The target is wheat alpha-amylase inhibitor 0.28. Its site is a largely helical surface, with nonpolar side chains bordered by charged residues and loops.

Target sequence: SGPWSWCNPATGYKVSALTGCRAMVKLQCVGSQVPEAVLRDCCQQLADINNEWCRCGDLSSMLRSVYQELGVREGKEVLPGCRKEVMKLTAASVPEVCKVPIPNPSGDRAGVCYGDWAAYPDV

Starting minibinder, 86 residues: HKSLSLDELERIVRSMPLEPDLKQMAIDIIKWIMNVAKYIAPSRRRRWEKAMLRFLIYLLRKRGPNDPAAAELIKIIEKIIENMPD

The predicted pose of the binder on its target:
């Protein structure tokens, strides 16, 4: 296992709830504009995760909880344009939206959690 | 030598004979890119857009490996990425 194994709740790591980012994902799903306060809260919460290696994992955990809250199932759209792939991309893009660094071991410098999302099954 | 916009890409996708679920996925992602780009700082936006378009290519390959229209769409997206300034 690599550095991200330190971010596993089974090892005692406390996953950030990322409540601002949670709100941002839900607003984007219904096509609503994201209020500045919601964006600011999301970005602060992500930056408050001191271990950069845990930021994408915590975003993934937050996304899973959004899927559970909204009852999103495979192959179903909540509204036109709101599907699991879009919500995943929104969550994966939070570091770039917020200018919050994440590790880039593959050499891709997009500030997106792309690699981590490829490893997680759809909820 | 005019680069294609994401609005133009959306229109192209709507006209292509893609499998319906694959077509709708591509449209949803393209529209999402346009909407979220507004929240990306202008100096970082092109890099982010390229990354999202590369992710769309990944999904097209994964979800439509045998769809000839998906292969054509991938070529179009690759040309858009290639022509985007940094």
């Amino acid at each position: 296992s690599g550095p991200w194994s330190w971010c596993n709740p089974a090892t005692g790591y406390k996953v950030s709830a990322l409540t601002g980012c949670r709100a941002m994902v839900k607003l984007q799903c219904v096509g609503s504009q994201v209020p500045e306060a919601v964006l600011r809260d999301c970005c602060q919460q992500l930056a408050d995760i001191n271990n950069e290696w845990c930021r994408c994992g915590d975003l993934s955990s937050m996304l899973r909880s959004v899927y559970q809250e909204l009852g999103v199932r495979e192959g179903k759209e909540v509204l036109p344009g709101c599907r699991k792939e879009v919500m995943k991309l929104t969550a994966a893009s939070v570091p770039e939206v917020c200018k919050v660094p994440i590790p880039n071991p593959s050499g891709d410098r997009a500030g997106v959690c792309y690699g981590d999302w490829a490893a997680y099954p759809d909820v | 030598h005019k680069s294609l916009s994401l609005d133009e890409l959306e229109r192209i996708v709507r006209s292509m004979p893609l499998e319906p679920d694959l077509k709708q996925m591509a449209i949803d992602i393209i529209k999402w890119i346009m909407n979220v780009a507004k929240y990306i700082a202008p100096s970082r936006r092109r890099r982010w857009e390229k990354a999202m378009l590369r992710f769309l290519i990944y999904l097209l390959r994964k979800r439509g490996p045998n769809d000839p229209a998906a292969a054509e769409l991938i070529k179009i997206i690759e040309k858009i990425i290639e022509n985007m300034p940094d």

At the start, binder helix 2 placed Trp32 against target Val86, Leu89 and Thr90, and Tyr39 against target Val34 and Val97. Helix 3 set Trp48 on target Ser93, while binder Asp28, Arg44 and Arg63 formed salt bridges with target Arg83, Glu96 and Glu85, respectively. All structures and binding effects described here were predicted, and none was measured.

The first design, Phe55→Met/Tyr58→Ala/Arg63→Lys, ranked better than the start. Met55 kept the phenylalanine's contact with target Leu89 but gave up Tyr114. Lys63 preserved the salt bridge to target Glu85 and also packed against it, while position 58 had no lasting contact before or after. Binder Asp21 gained a salt bridge to target Arg83. No single substitution could be credited, and all three were carried forward.

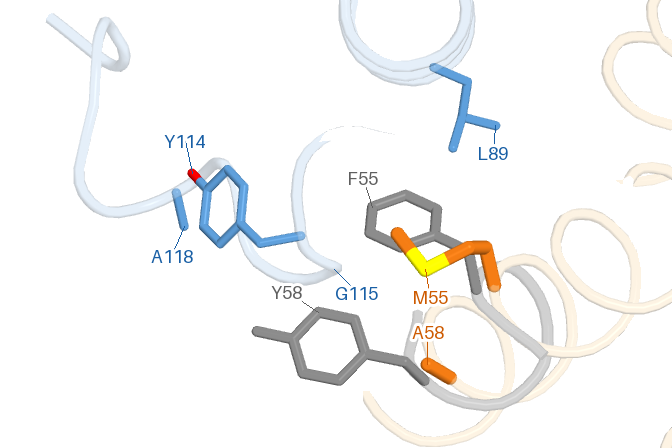
Phe55→Met/Tyr58→Ala near target Leu89 and Tyr114, with old side chains gray, new ones orange and target residues blue. The close-ups each come from a single predicted structure, whose polar contacts are dashed; the discussion ignores those that don't recur across predictions.

Trp32→Phe/Met52→Asn ranked about level with the best design so far and was not kept. Phe32 covered target Val86, Leu89 and Thr90 as tryptophan had but, lacking the indole NH, lost the hydrogen bond to Thr90. Asn52 only grazed target Leu89 and Val112, where methionine had packed. New contacts from helix 3 to target Ala119 and Pro121 may have offset these losses.

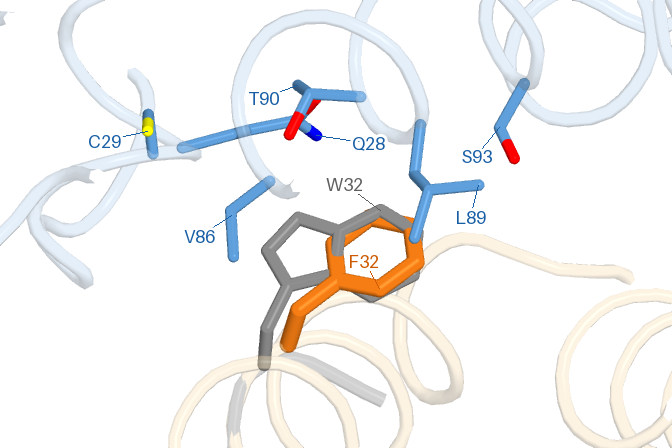
Trp32→Phe with target Val86, Leu89 and Thr90.

With Asn35→Thr/Tyr39→Leu/Met55→His, the modelled interaction became far weaker. Leu39 still touched target Val34 but could not hydrogen-bond to its backbone as tyrosine had. Thr35 gained hydrogen bonding to target Gln28, and His55 left target Leu89 for Arg109. The binder shifted, and its Asp21 and Met25 lost hold of target Arg83. The new polar contacts apparently did not compensate, and the design was dropped.

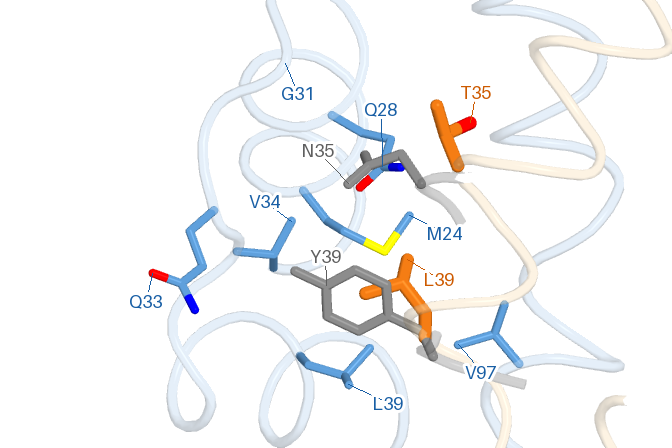
Tyr39→Leu/Asn35→Thr beside target Gln28, Val34 and Val97.

Ile12→Thr/Trp32→Phe left predicted binding essentially unchanged, so the best design so far stood. Position 12, in helix 1, made no stable target contact with either side chain. Phe32 again kept the packing and lost the hydrogen bond to target Thr90, suggesting that this bond contributed little.

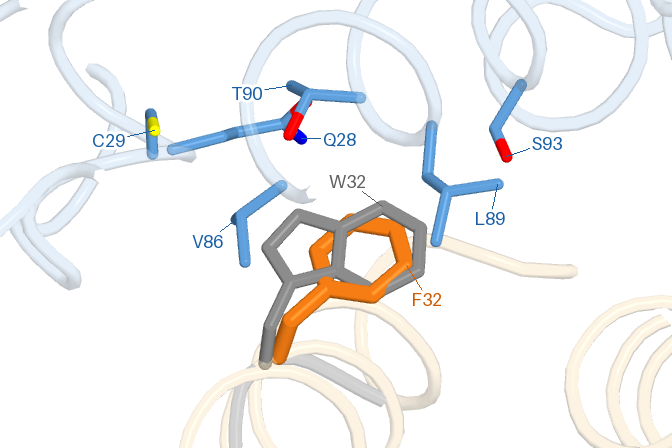
Trp32→Phe among target Gln28, Val86, Leu89 and Thr90.

Trp32→Ala/Ala51→Val brought a slight predicted gain and became the best design so far. Ala32 retained only target Val86 among the tryptophan's partners. On helix 3, where Ala51 had merely brushed target Ala110, the larger valine reached target Arg109 and Val112. Binder Ile29 also settled against target Glu85. The large ring at 32 thus appeared dispensable, at least alongside the added packing at 51.

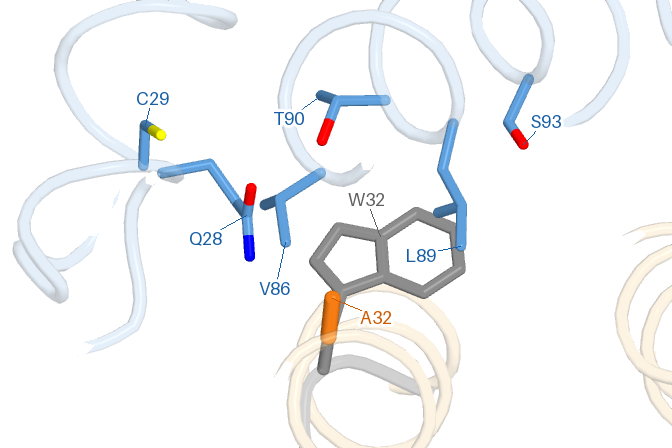
Trp32→Ala facing target Val86, Leu89 and Thr90.

Val36→Leu/Lys63→Val made no appreciable difference to the ranking and was not adopted. Leu36, on helix 2, kept its contact with target Gln28 and extended to Thr90. The short, uncharged Val63 lost the lysine's salt bridges to target Glu74 and Glu85. Either added packing balanced the lost charge pairing, or neither mattered much.

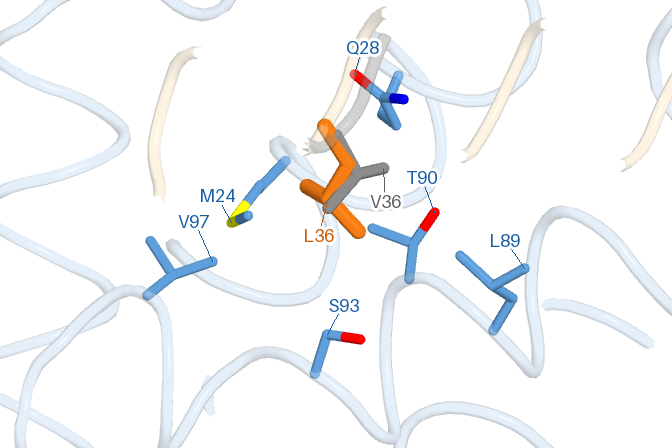
Val36→Leu with target Gln28, Leu89 and Thr90.

The design carrying Tyr39→Val/Lys62→Asn was predicted to bind far worse. Val39 lay against target Gln33 and Val34, without the tyrosine's hydrogen bond to the Val34 backbone or its reach to Val97. Position 62, on helix 3, hardly met the target in either form. The binder moved, separating its Ala32 from target Val86 and its Val36 from target Gln28. Loss of the tyrosine seemed the likelier cause, though it was not isolated, and neither substitution was kept.

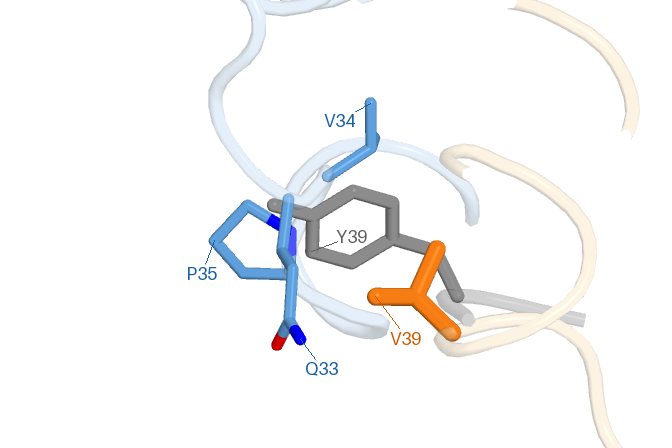
Tyr39→Val near target Gln33, Val34 and Pro35, with the old binder laid onto the new pose.

A large predicted loss followed Asn35→Thr/Ile40→Met/Arg47→Phe. Thr35 hydrogen-bonded to target Gln28, and Met40, in a binder loop, kept the isoleucine's contacts with target Glu96 and Val97. Phe47 spread over target Asp108, Arg109 and Ala110 but lacked the arginine's hydrogen bond to the target Gly107 backbone. Binder Tyr39 also lost its hydrogen bond to target Val34, and binder Arg44 its salt bridge to target Glu96. These polar losses plausibly outweighed the extra packing, and the design was set aside.

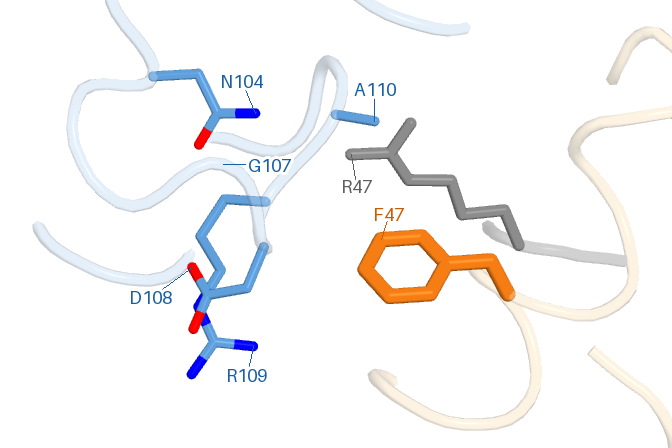
Arg47→Phe beside target Gly107, Asp108, Arg109 and Ala110.

Tyr39→Ile/Arg54→Val ranked slightly worse and was not kept. Ile39 held on to target Val97 but lost both packing and hydrogen bonding at Val34. On helix 3, Val54 met target Tyr120, whereas the arginine had lacked a steady partner. That contact and new backbone hydrogen bonds, from binder Asn35 to target Gln28 and binder Val51 to target Tyr120, may have cushioned the tyrosine's removal.

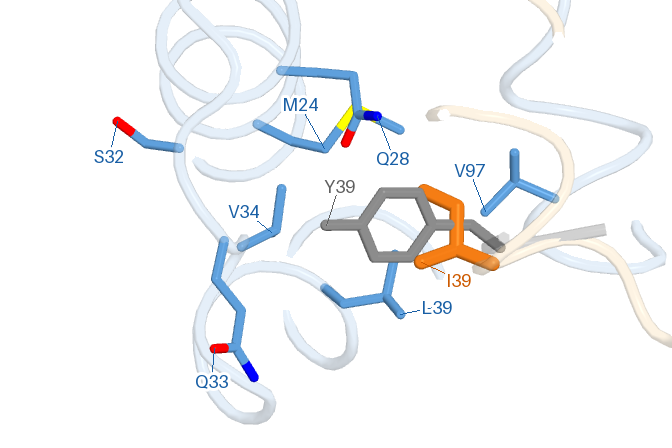
Tyr39→Ile with target Val34, Leu39 and Val97.

After Val51→Ala/Asn83→Asp, the modelled interaction was about as strong as before, and the best design so far stayed. Ala51 gave up the packing on target Arg109 and Val112, but binder Arg47 and Met55, respectively, picked up those residues. Binder position 83, in helix 4, had no persistent contact either way. Neighbors seemed able to cover for the valine, which cautioned against crediting it alone for the earlier gain.

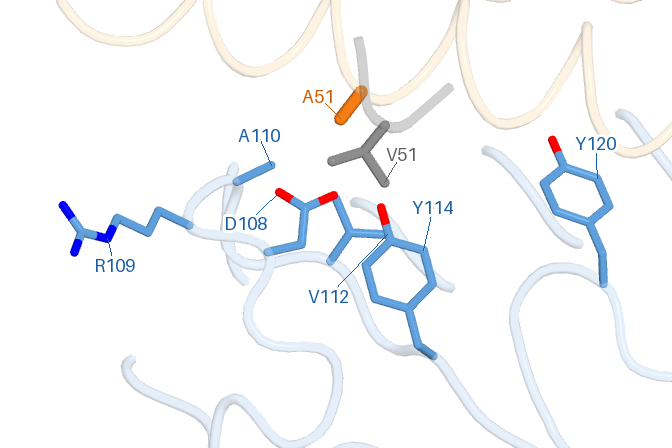
Val51→Ala near target Arg109, Ala110, Val112 and Tyr114.

Trp48→Phe/Leu59→Ser was predicted to bind worse and was discarded. Phe48 still rested on target Ser93 and Glu96, and added Val112, but had no donor to replace the tryptophan's hydrogen bond to Ser93. The small Ser59 scarcely reached target Glu85, against which leucine had packed. Binder Asp28 also lost its salt bridge to target Arg83, although binder Asp21 gained one. Either substitution could have been responsible.

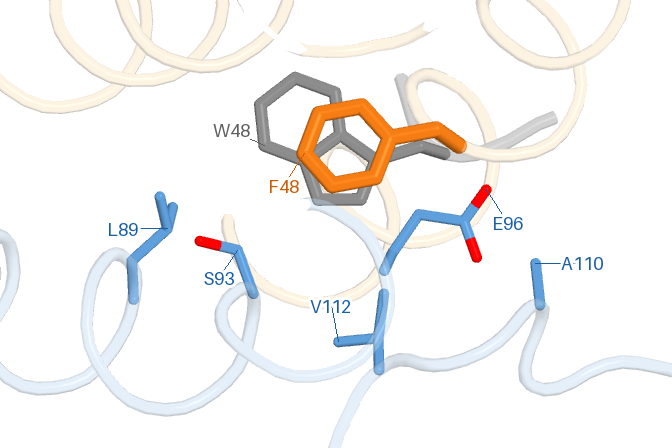
Trp48→Phe with target Ser93, Glu96 and Val112.

Met52→Asn/Met55→Gln strengthened the modelled interaction, and both were carried forward. The methionines had lain against target Leu89, with Met52 also on Val112. Asn52 kept Leu89 while packing against and hydrogen-bonding to target Tyr114, and Gln55 moved onto that same tyrosine. Binder Val51 joined them there, and binder Trp48 gained target Leu89. Amides may suit a tyrosine, which offers both a ring face and a polar group. Asn52 had made no such bond alongside Phe32, Ala51 and Met55, so its value probably depended on its neighbors.

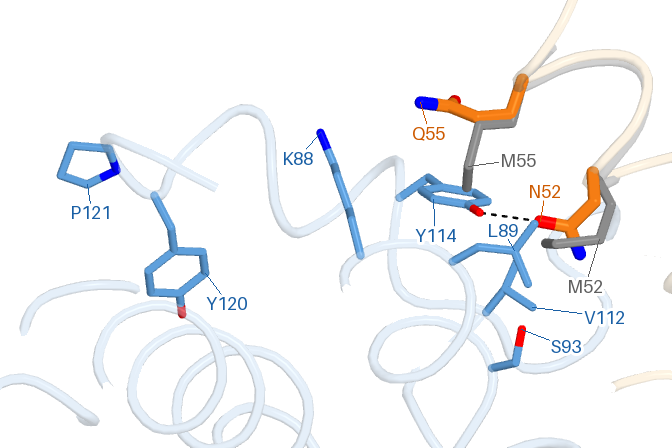
Met52→Asn/Met55→Gln beside target Leu89, Val112 and Tyr114.

Met25→Tyr/Ile29→His, both on helix 2, ranked worse than the best design so far. Tyr25 touched target Arg83 and Glu85 just as methionine had, while His29 lay on target Leu89 instead of Glu85. Binder Val51 and Asn52 lost their packing on target Tyr114, and binder Leu59 came off target Glu85. The rings may have disturbed the seating of the adjacent helix, and neither was retained.

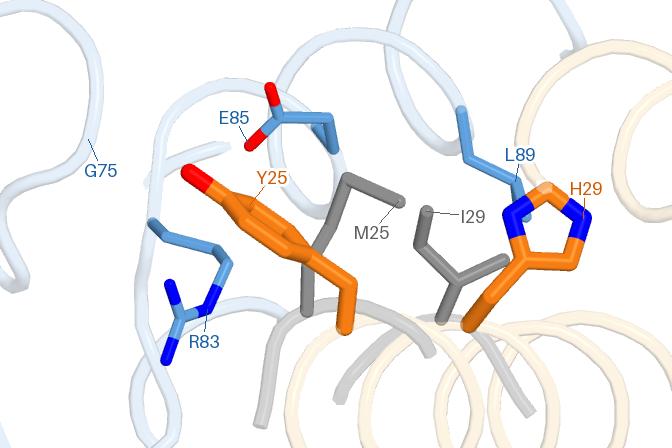
Met25→Tyr/Ile29→His with target Arg83, Glu85 and Leu89.

Gln24→Asp/Asp28→Lys gave a slight predicted loss and was not adopted. Asp28 had paired with target Arg83 while sitting near the like-charged target Glu77, and Lys28 paired with Glu77 instead. Asp24, replacing a glutamine that had packed on Glu77, took over both the Arg83 salt bridge and the unfavorable proximity. The repulsion thus appeared merely relocated. Binder Tyr39 also lost its hold on target Val34, a distant change that the local contacts did not explain.

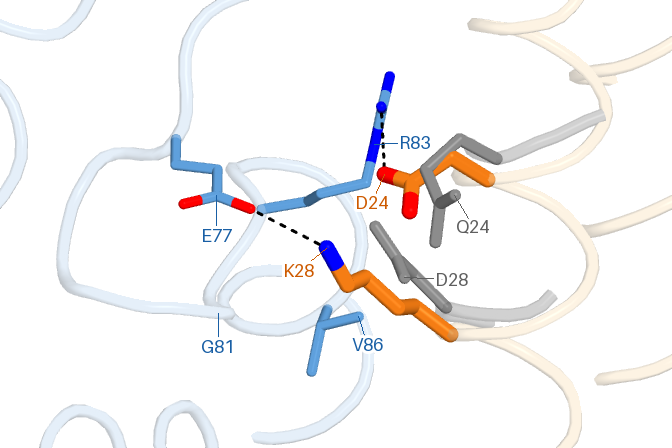
Asp28→Lys/Gln24→Asp near target Glu77, Gly81 and Arg83.

The best design overall came from the Met52→Asn/Met55→Gln step and differed from the start by Trp32→Ala/Ala51→Val/Met52→Asn/Phe55→Gln/Tyr58→Ala/Arg63→Lys. It ranked far better than the start, and its interface was predicted with confidence.

Its sequence: HKSLSLDELERIVRSMPLEPDLKQMAIDIIKAIMNVAKYIAPSRRRRWEKVNLRQLIALLRKKGPNDPAAAELIKIIEKIIENMPD

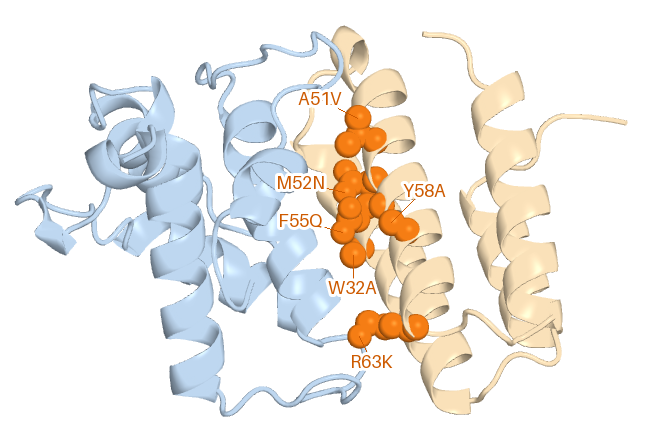
The whole final complex, with the target pale blue, the binder pale orange and side chains that differ from the start as orange spheres.

For this target, the predictions favored side chains that combined packing with a hydrogen bond: binder Tyr39 at target Val34, binder Trp48 at target Ser93, and binder Asn52, accompanied by Gln55, at target Tyr114. Around these, the favored design laid aliphatic Met25, Ile29 and Leu59 against target Glu85, and paired its Asp28 and Arg44 with target Arg83 and Glu96. Binder position 32 accepted an aromatic residue or alanine, 51 accepted alanine or valine, and the positive charge at 63 appeared replaceable.

The predictions disfavored designs with aliphatic replacements for binder Tyr39, and every design that lost its bond to the target Val34 backbone ranked worse, by margins from slight to large. They also argued against rings at binder 25 and 29 together, Phe48 combined with Ser59, and the designs in which Thr35 gained hydrogen bonding while established contacts gave way. Because substitutions always came in groups, these cautions applied most firmly to the combinations tried.